The target is D,D-heptose 1,7-bisphosphate phosphatase from Actinomycetota.

Target sequence: MTGRPAVLLDRDGTLTEPRHHPSRPDDLILRPGVGEPLRSLNALGVALVVVTNQSGMARGLFGRTQLDAMHQRLTELLTGQGVILAGILDCPHHPDGVVPELSVVCACRKPAPGMLLRAARQHGLDLRSSWMVGDFDSDVEAGRRAGCRTALVRADTAEGHGPPPAGPPEFRAASTERVLSHILGWYRAGERP

Starting minibinder sequence: MTEEELYEAIRRMLREYAEVLAEFDDEEELRNALRQVVWGQSGGDFSDEAFDRAFDRAMEDER

In silico complex, binder last:
């Protein structure tokens, strides 16, 4: 049995403009040009799921109420573009946090694949025909570990961040719009008899 | 990957991702999830039959 294909998306730096630990709905601003390719993916029956590390909770910078308000705002912004998310998953953990119950090592914080596996279960996804899109090496690694295709939003000249990458993404482009357009083209090519 | 390598990979994942994998109620959902993870880690270098035998061994060991 095969599930649905999906595009799994990081939030910060991928769907929304990067910001240091955004904590309020108004901090979220969609990156340019994401609406049309996302709408087109919706029209093909591709599920759209957000998977986001939110260590600001473990660091004491905001709580669940504030994070859920930001999720609601993201949903509203995308709906205003005609885009329907199947779901949003977050990881509130960080081992170096200050909130004791969240200051743990977990299986959900990217590069661990836990959020992608949960999304697949919750939404009936076929991860082998799905893409993980993000702007950090940890997004690429989480996708690889979960068996997804991977795409990185990063300019060729931009520095990588964090630990050395485990391997290259399948596709890379400087803007989210270009990454999503590539993925849309990939799905359209596979669906043309 | 050999069946033995698949078995060891499955056992490792059952340990490493235990908290997430415990959420799976259906053995077939668990099988498919672990197949996808091993596929991503190995580049698909195994047969479904070898994976299924390795998975069945790993689950029997859990009983």
């Amino acid at each position: 049995m095969t599930g649905r294909p999906a595009v799994l998306l990081d939030r910060d730096g991928t769907l929304t403009e990067p910001r240091h630990h955004p904590s309020r709905p108004d901090d979220l601003i969609l990156r340019p040009g994401v609406g049309e390719p996302l709408r087109s993916l919706n029209a093909l029956g591709v599920a759209l799921v957000v998977v986001t590390n939110q260590s600001g909770m473990a660091r004491g910078l905001f709580g669940r109420t504030q994070l859920d308000a930001m999720h609601q705002r993201l949903t509203e912004l995308l709906t205003g573009q005609g885009v329907i998310l199947a779901g949003i998953l977050d990881c509130p953990h960080h081992p170096d946090g200050v909130v004791p119950e969240l200051s743990v090592v977990c299986a959900c914080r990217k590069p661990a694949p836990g959020m992608l596996l949960r999304a697949a279960r919750q939404h009936g996804l076929d991860l082998r025909s799905s893409w993980m899109v993000g702007d950090f090496d940890s997004d690429v690694e989480a996708g690889r570990r979960a068996g997804c295709r991977t795409a990185l939003v990063r300019a060729d000249t931009a520095e990588g961040h964090g630990p050395p990458p485990a391997g290259p993404p399948e596709f890379r482009a400087a803007s989210t719009e270009r990454v999503l357009s590539h993925i849309l083209g990939w799905y359209r090519a596979g669906e043309r008899p | 990957m050999t069946e033995e390598e698949l078995y060891e990979a499955i056992r490792r994942m059952l340990r490493e991702y235990a908290e997430v994998l415990a959420e799976f109620d259906d053995e077939e959902e668990l099988r498919n999830a672990l197949r996808q993870v091993v596929w991503g880690q190995s580049g698909g270098d195994f047969s479904d039959e070898a994976f299924d035998r390795a998975f069945d061994r790993a689950m029997e060991d859990e009983r």

All structures and binding effects here are computational predictions, not experimental measurements.

## Mutant 1: Y17F/G40A

Y17F/G40A sharply reduces predicted binding relative to the starting design, the first incumbent. In the incumbent, the binder's loop residue Tyr17 rests against target Pro113, and its Gly40, in helix 3, grazes target Gly147. The swaps remove a hydroxyl and add a methyl, but the mutant has no reliable pose to show which matters.

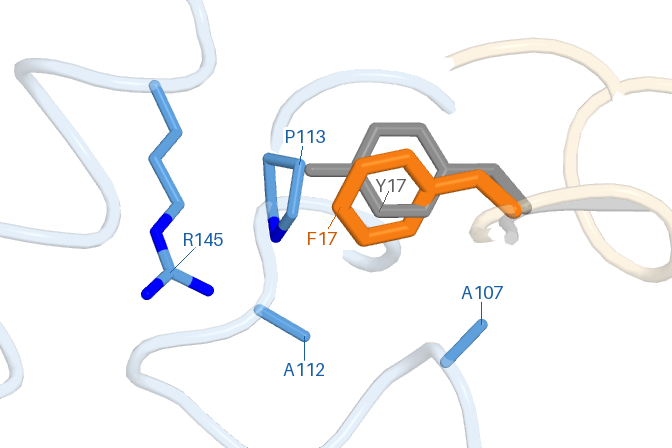
Y17F near target Ala107, Ala112, Pro113 and Arg145, with the old side chain gray, the new one orange and target residues blue. These views use one predicted model apiece and draw its polar contacts as dashes; only those that persist from model to model count as bonds in the text.

## Mutant 2: Y17Q/F24M

Y17Q/F24M is predicted to destabilize the complex severely. The binder gives up aromatic rings that lie against target Pro113 and Arg121, respectively. Flexible side chains may replace those flat surfaces poorly, though the mutant cannot be placed with confidence.

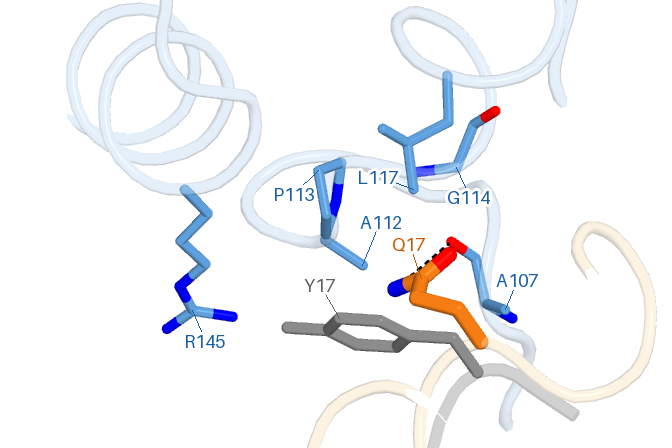
Y17Q with nearby target residues, including Pro113, Leu117 and Arg145.

## Mutant 3: E19L/G40D

With E19L/G40D, expected affinity falls steeply. Binder Glu19, in helix 2, sits against target Ala107 and hydrogen-bonds to its backbone, a bond that a leucine side chain cannot make. Aspartate also brings bulk and charge close to target Gly147. No dependable pose emerges, and either swap could be responsible.

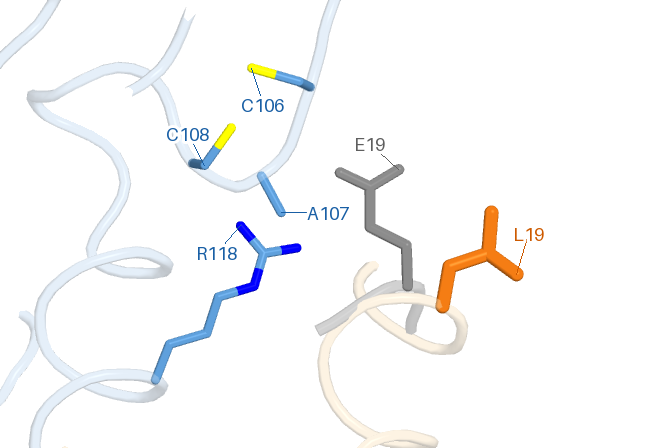
E19L near target Cys106, Ala107, Cys108 and Arg118, with the mutant laid onto the earlier design's pose.

## Mutant 4: E19L/V20L

Predicted binding is reduced by E19L/V20L. The binder again loses its polar side chain at position 19, while Val20, nestled against target Ala107, Gly114 and Arg118, grows longer. Leucine may fit that spot less well, but the pose is too uncertain to tell.

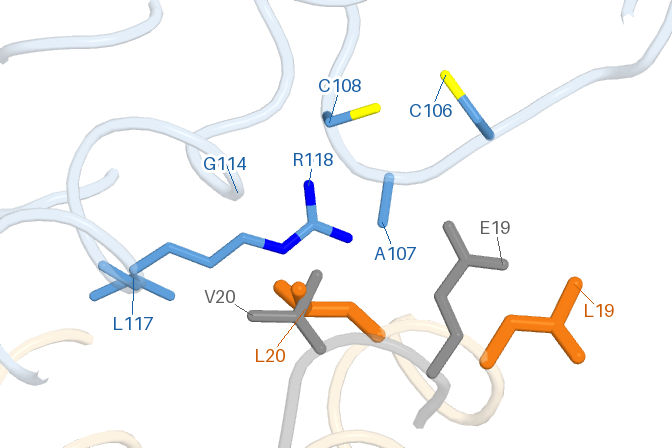
V20L and E19L near target Ala107, Gly114, Leu117 and Arg118.

## Mutant 5: Y17F/Q36T

Y17F/Q36T is expected to reduce affinity, and its docking is uncertain. Binder Gln36, in helix 3, touches target Leu127 and Arg128 and hydrogen-bonds to the Leu127 backbone. Threonine is polar too but may lack the reach; its effect cannot be separated from that of Y17F.

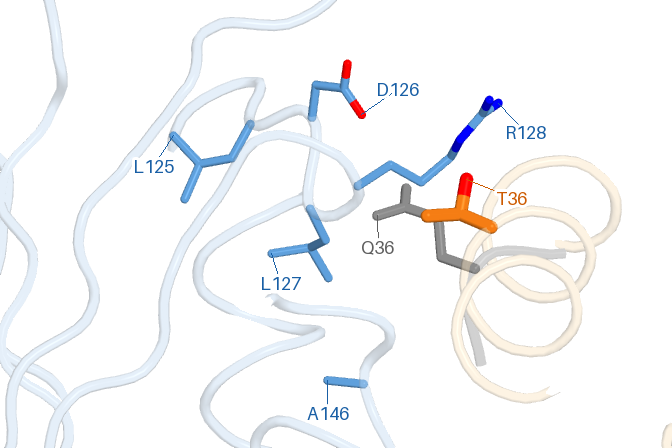
Q36T near target Asp126, Leu127 and Arg128.

## Mutant 6: E16Q/Y17F

E16Q/Y17F greatly reduces predicted binding, leaving no trustworthy pose. Binder Glu16, in helix 1, only brushes target Ala107, and glutamine keeps its shape while removing its charge. The repeated losses with Y17F suggest that the binder's tyrosine hydroxyl matters, although each involves a second swap.

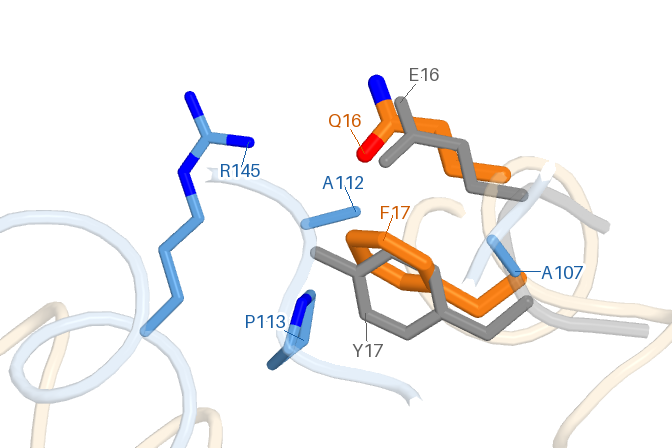
Y17F and E16Q near target Ala107, Ala112, Pro113 and Arg145.

## Mutant 7: E62L

E62L improves predicted binding and becomes the incumbent. Binder position 62, in helix 4, makes no lasting contact with the target as either glutamate or leucine. Elsewhere, binder Glu19 now also touches target Cys106, but the contacts do not explain how the swap brings this about.

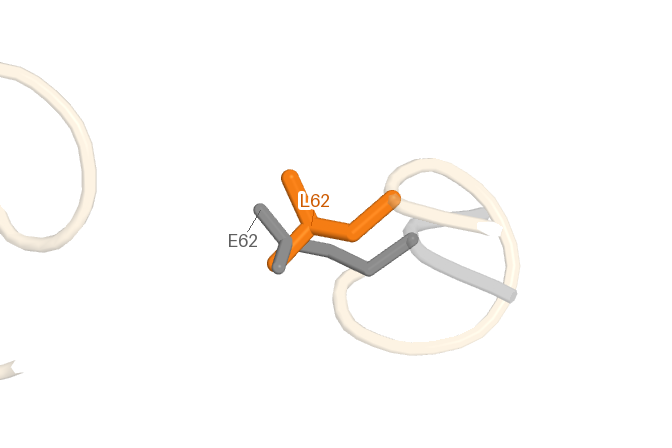
E62L, with no target residue close enough to be drawn.

## Mutant 8: A33L/Q41Y

A33L/Q41Y is predicted to stabilize the complex substantially, and both swaps join E62L in the new incumbent. In binder helix 3, Ala33 has no persistent target contact, whereas Leu33 reaches target Leu117. Binder Tyr41, like the glutamine before it, leans on target Arg145 and hydrogen-bonds to its backbone. Binder Glu29 also settles against target Arg121. The new leucine pairing plausibly helps by burying nonpolar surface, though neither swap is tested alone.

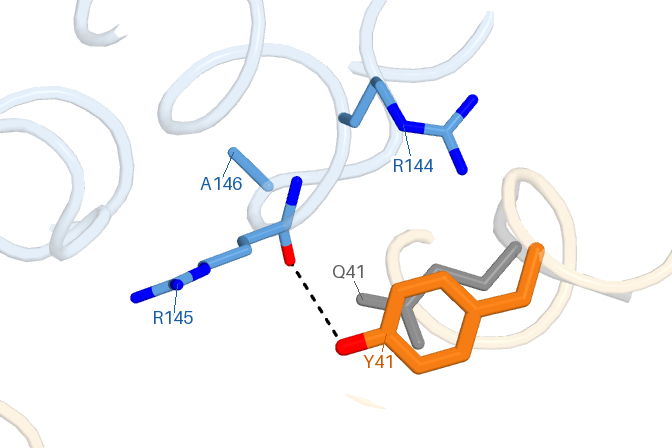
Q41Y near target Arg144, Arg145 and Ala146.

## Mutant 9: Y17F/W39R

For Y17F/W39R, predicted binding is heavily reduced. The incumbent's Tyr17 lies against target Ala107 and Pro113, and its Trp39, in helix 3, against target Arg128 and Pro193. Arginine would replace a broad ring with a positive charge beside another positive charge. Repulsion may compound the loss of the hydroxyl, but the mutant's placement is unresolved.

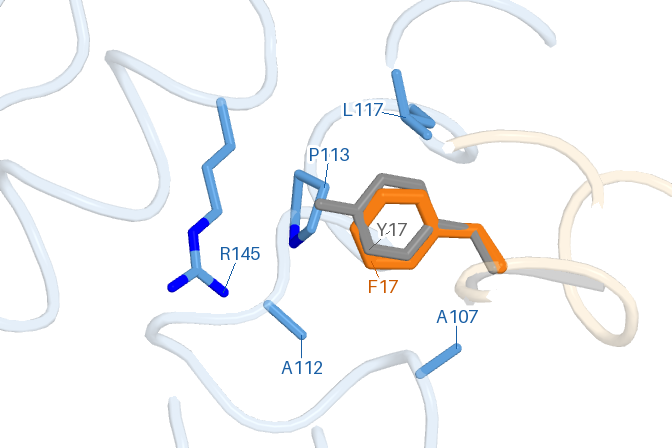
Y17F with nearby target residues, including Ala107, Pro113 and Arg145.

## Mutant 10: R12P

R12P is predicted to destabilize the complex. Neither arginine nor proline at binder position 12 stays in touch with the target. Proline cannot donate a backbone hydrogen bond, so it may disturb helix 1, which leads into the binder's Tyr17 loop.

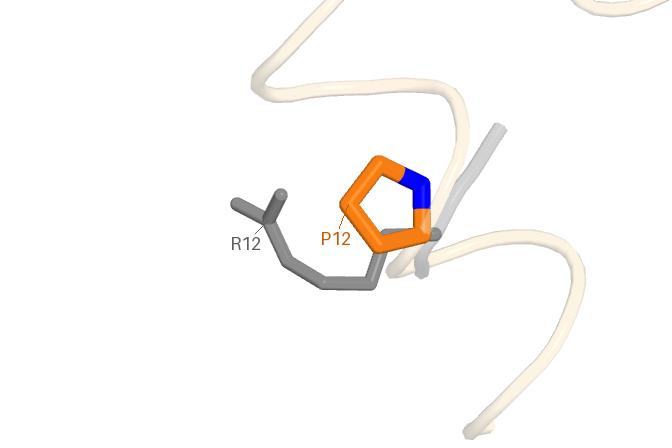
R12P, with no target residue within drawing range.

## Mutant 11: L21F/G40A

A large drop in affinity is expected from L21F/G40A. Binder Phe21, in helix 2, and Ala40 press against target Leu117 and Gly147, respectively, which their predecessors only skim. Binder Leu33 gains target Leu127, while binder Val20 loses target Ala107. Added contact is not necessarily a better fit: the extra bulk may crowd the interface.

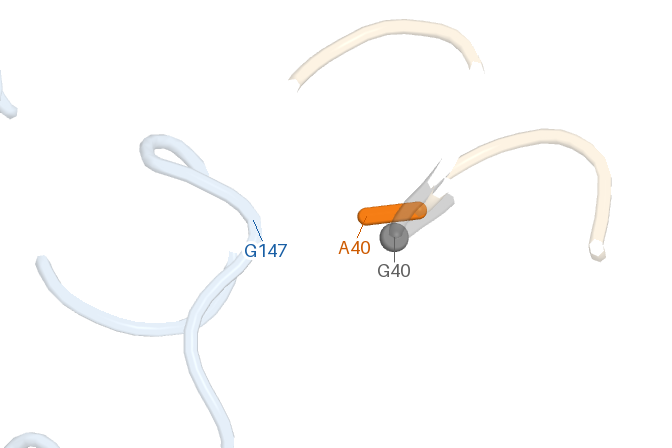
G40A beside target Gly147.

## Mutant 12: L21M/Y41Q

L21M/Y41Q is expected to enhance affinity and takes over as the incumbent, retaining A33L and E62L. Binder Met21, like leucine, only grazes target Leu117. The restored binder Gln41 keeps the hydrogen bond to the target Arg145 backbone but lacks tyrosine's packing. Binder Tyr17 gains target Ala112, and binder Val20 trades target Ala107 for Leu117. This shift may improve the fit, though neither swap can be singled out.

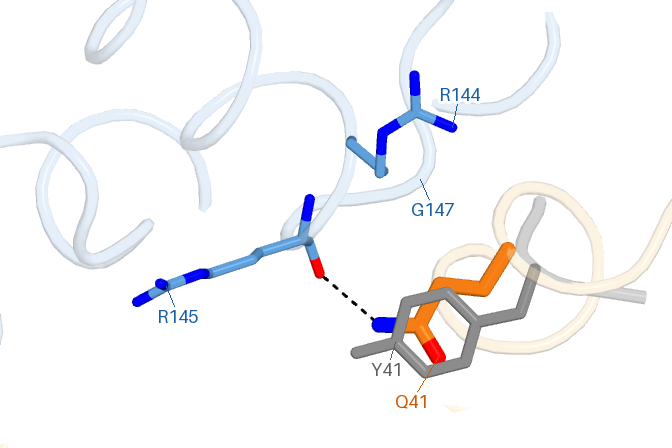
Y41Q near target Arg144, Arg145 and Gly147.

## Mutant 13: F24M

On its own, F24M reduces predicted binding. Methionine in this binder loop still touches target Arg121, as phenylalanine does, so no lost contact explains the result. An aromatic face may suit arginine's flat, charged guanidinium group better than a flexible chain does.

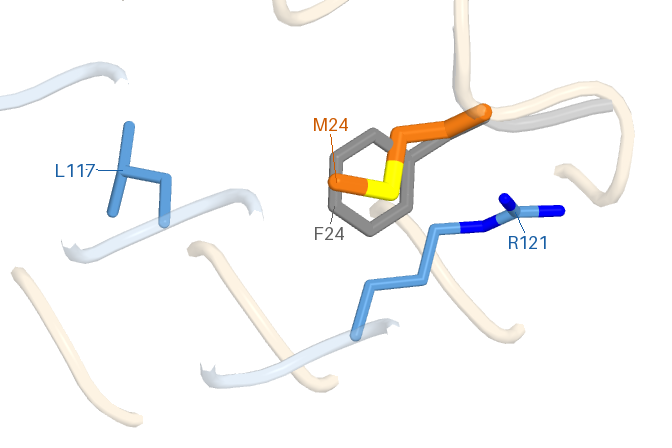
F24M near target Leu117 and Arg121.

## Mutant 14: E19W/G40T

The complex is predicted to be strongly destabilized by E19W/G40T. The incumbent's Glu19 touches target Cys106 and Ala107 and bonds to the Ala107 backbone. Tryptophan is much larger and lacks the carboxylate, while threonine adds a branched side chain near target Gly147. Crowding at either site is plausible, but there is no credible pose to inspect.

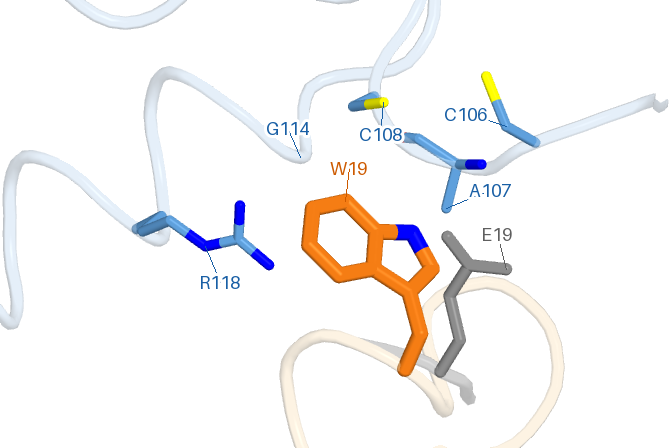
E19W with nearby target residues, including Cys106, Ala107 and Arg118.

## Mutant 15: Q36L/V37Q

Q36L/V37Q is expected to reduce affinity sharply, and the binding mode becomes unclear. Binder Gln36 lies along target Asp126 and Arg128 and bonds to the Leu127 backbone, while binder Val37 meets target Ala146. The swaps invert this polar and nonpolar pattern, probably mismatching one or both sites.

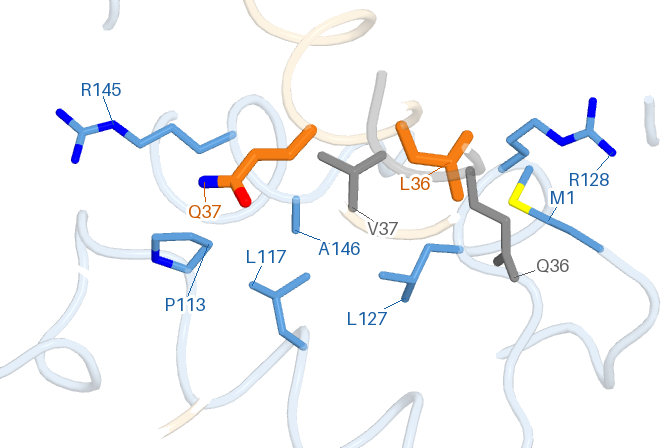
Q36L and V37Q with nearby target residues, including Leu127, Arg128 and Ala146.

## Mutant 16: W39Q/Q41H

W39Q/Q41H leaves predicted binding much reduced. Binder Gln39 still touches target Arg128, and binder His41 hydrogen-bonds to the backbone of target Arg144 as well as Arg145. However, binder Tyr17 loses target Ala112, and binder Gln36 loses Arg128. The added bond may not make up for these losses and for tryptophan's broad surface.

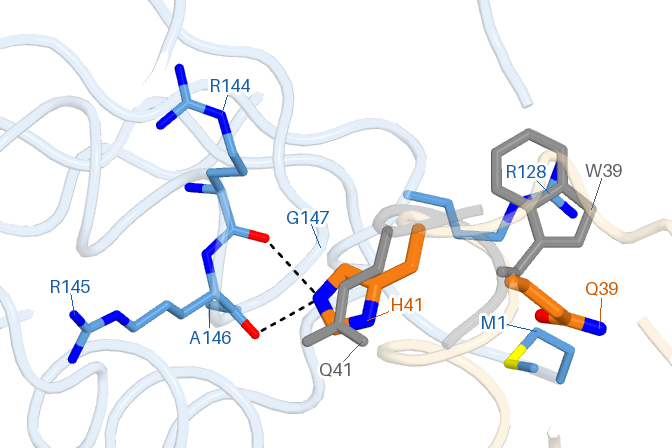
Q41H and W39Q near target Arg128, Arg144 and Arg145.

## Mutant 17: Y17E

Expected affinity is reduced with Y17E. The incumbent's Tyr17 spans target Ala107, Ala112 and Pro113 and hydrogen-bonds to target Arg145. Glutamate keeps Pro113 and reaches target Leu117, but gives up the rest. Binder Glu19 also loses its hold on target Cys106 and Ala107, suggesting that the tyrosine helps seat this whole stretch.

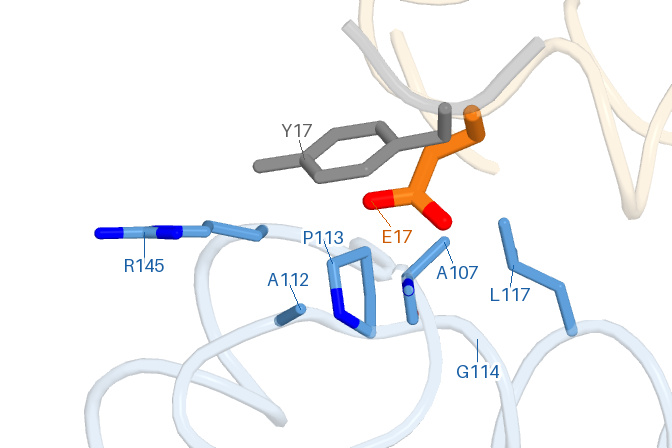
Y17E with nearby target residues, including Ala107, Pro113, Leu117 and Arg145.

## Mutant 18: V20I/E23K

V20I/E23K is predicted to destabilize the complex markedly. Binder Val20 fits against target Gly114, Leu117 and Arg118, whereas isoleucine keeps only Gly114. Binder Glu23, also in helix 2, forms a salt bridge with Arg118; lysine loses it and merely brushes target Arg121. Binder Tyr17 trades target Ala112 for Leu117, and binder Glu19 loses target Cys106 and its bond to Ala107. Charge reversal beside arginines is a likely contributor, though isoleucine may share the blame.

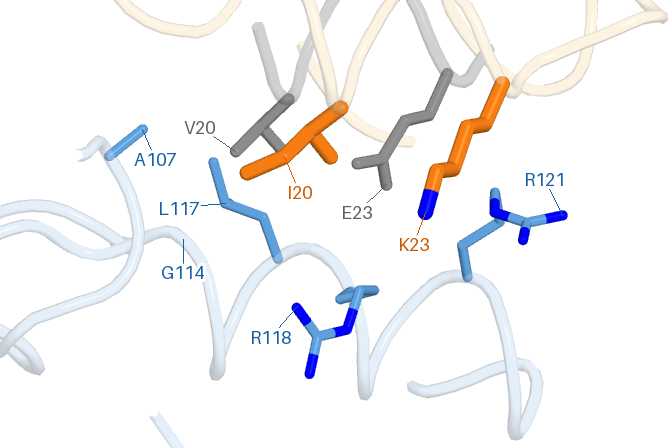
V20I and E23K near target Gly114, Leu117, Arg118 and Arg121.

## The resulting design

The best design overall is mutant 12, which differs from the start by L21M/A33L/E62L. Its predicted binding is greatly improved, and its interface is modelled with confidence.

Final sequence: MTEEELYEAIRRMLREYAEVMAEFDDEEELRNLLRQVVWGQSGGDFSDEAFDRAFDRAMEDLR

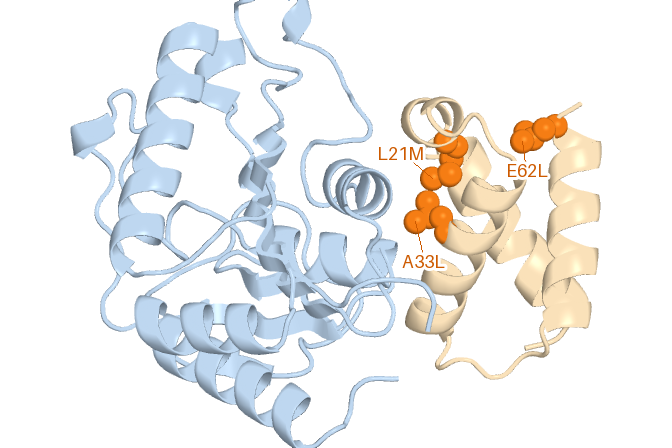
The final complex, with the target pale blue, the binder pale orange and side chains that differ from the start shown as orange spheres.

## What the target wants

The predictions favor a compact nonpolar center: binder Val20 and Leu33 against target Leu117, and binder Val37 against target Ala146. Around it they favor aromatic rings, with binder Tyr17 over target Ala107, Ala112 and Pro113 while bonding to Arg145, binder Phe24 on target Arg121, and binder Trp39 on target Arg128. Single swaps support Tyr17 and Phe24; the other interface preferences rest on paired swaps or modelled contacts.

Acidic binder residues suit the target's arginines, Glu23 pairing with Arg118 and Glu29 with Arg121. Long polar side chains suit its exposed backbone: binder Glu19, Gln36 and Gln41 bond to target Ala107, Leu127 and Arg145, respectively. Binder Met21 and Leu62 are worth keeping, though their roles are unclear.

The predictions argue against positive charge facing these arginines, nonpolar replacements for binder Glu19 or Gln36, and proline at binder position 12. Every mutant that enlarges binder Val20 or Gly40 also fares worse, always alongside another swap, so both are best left small.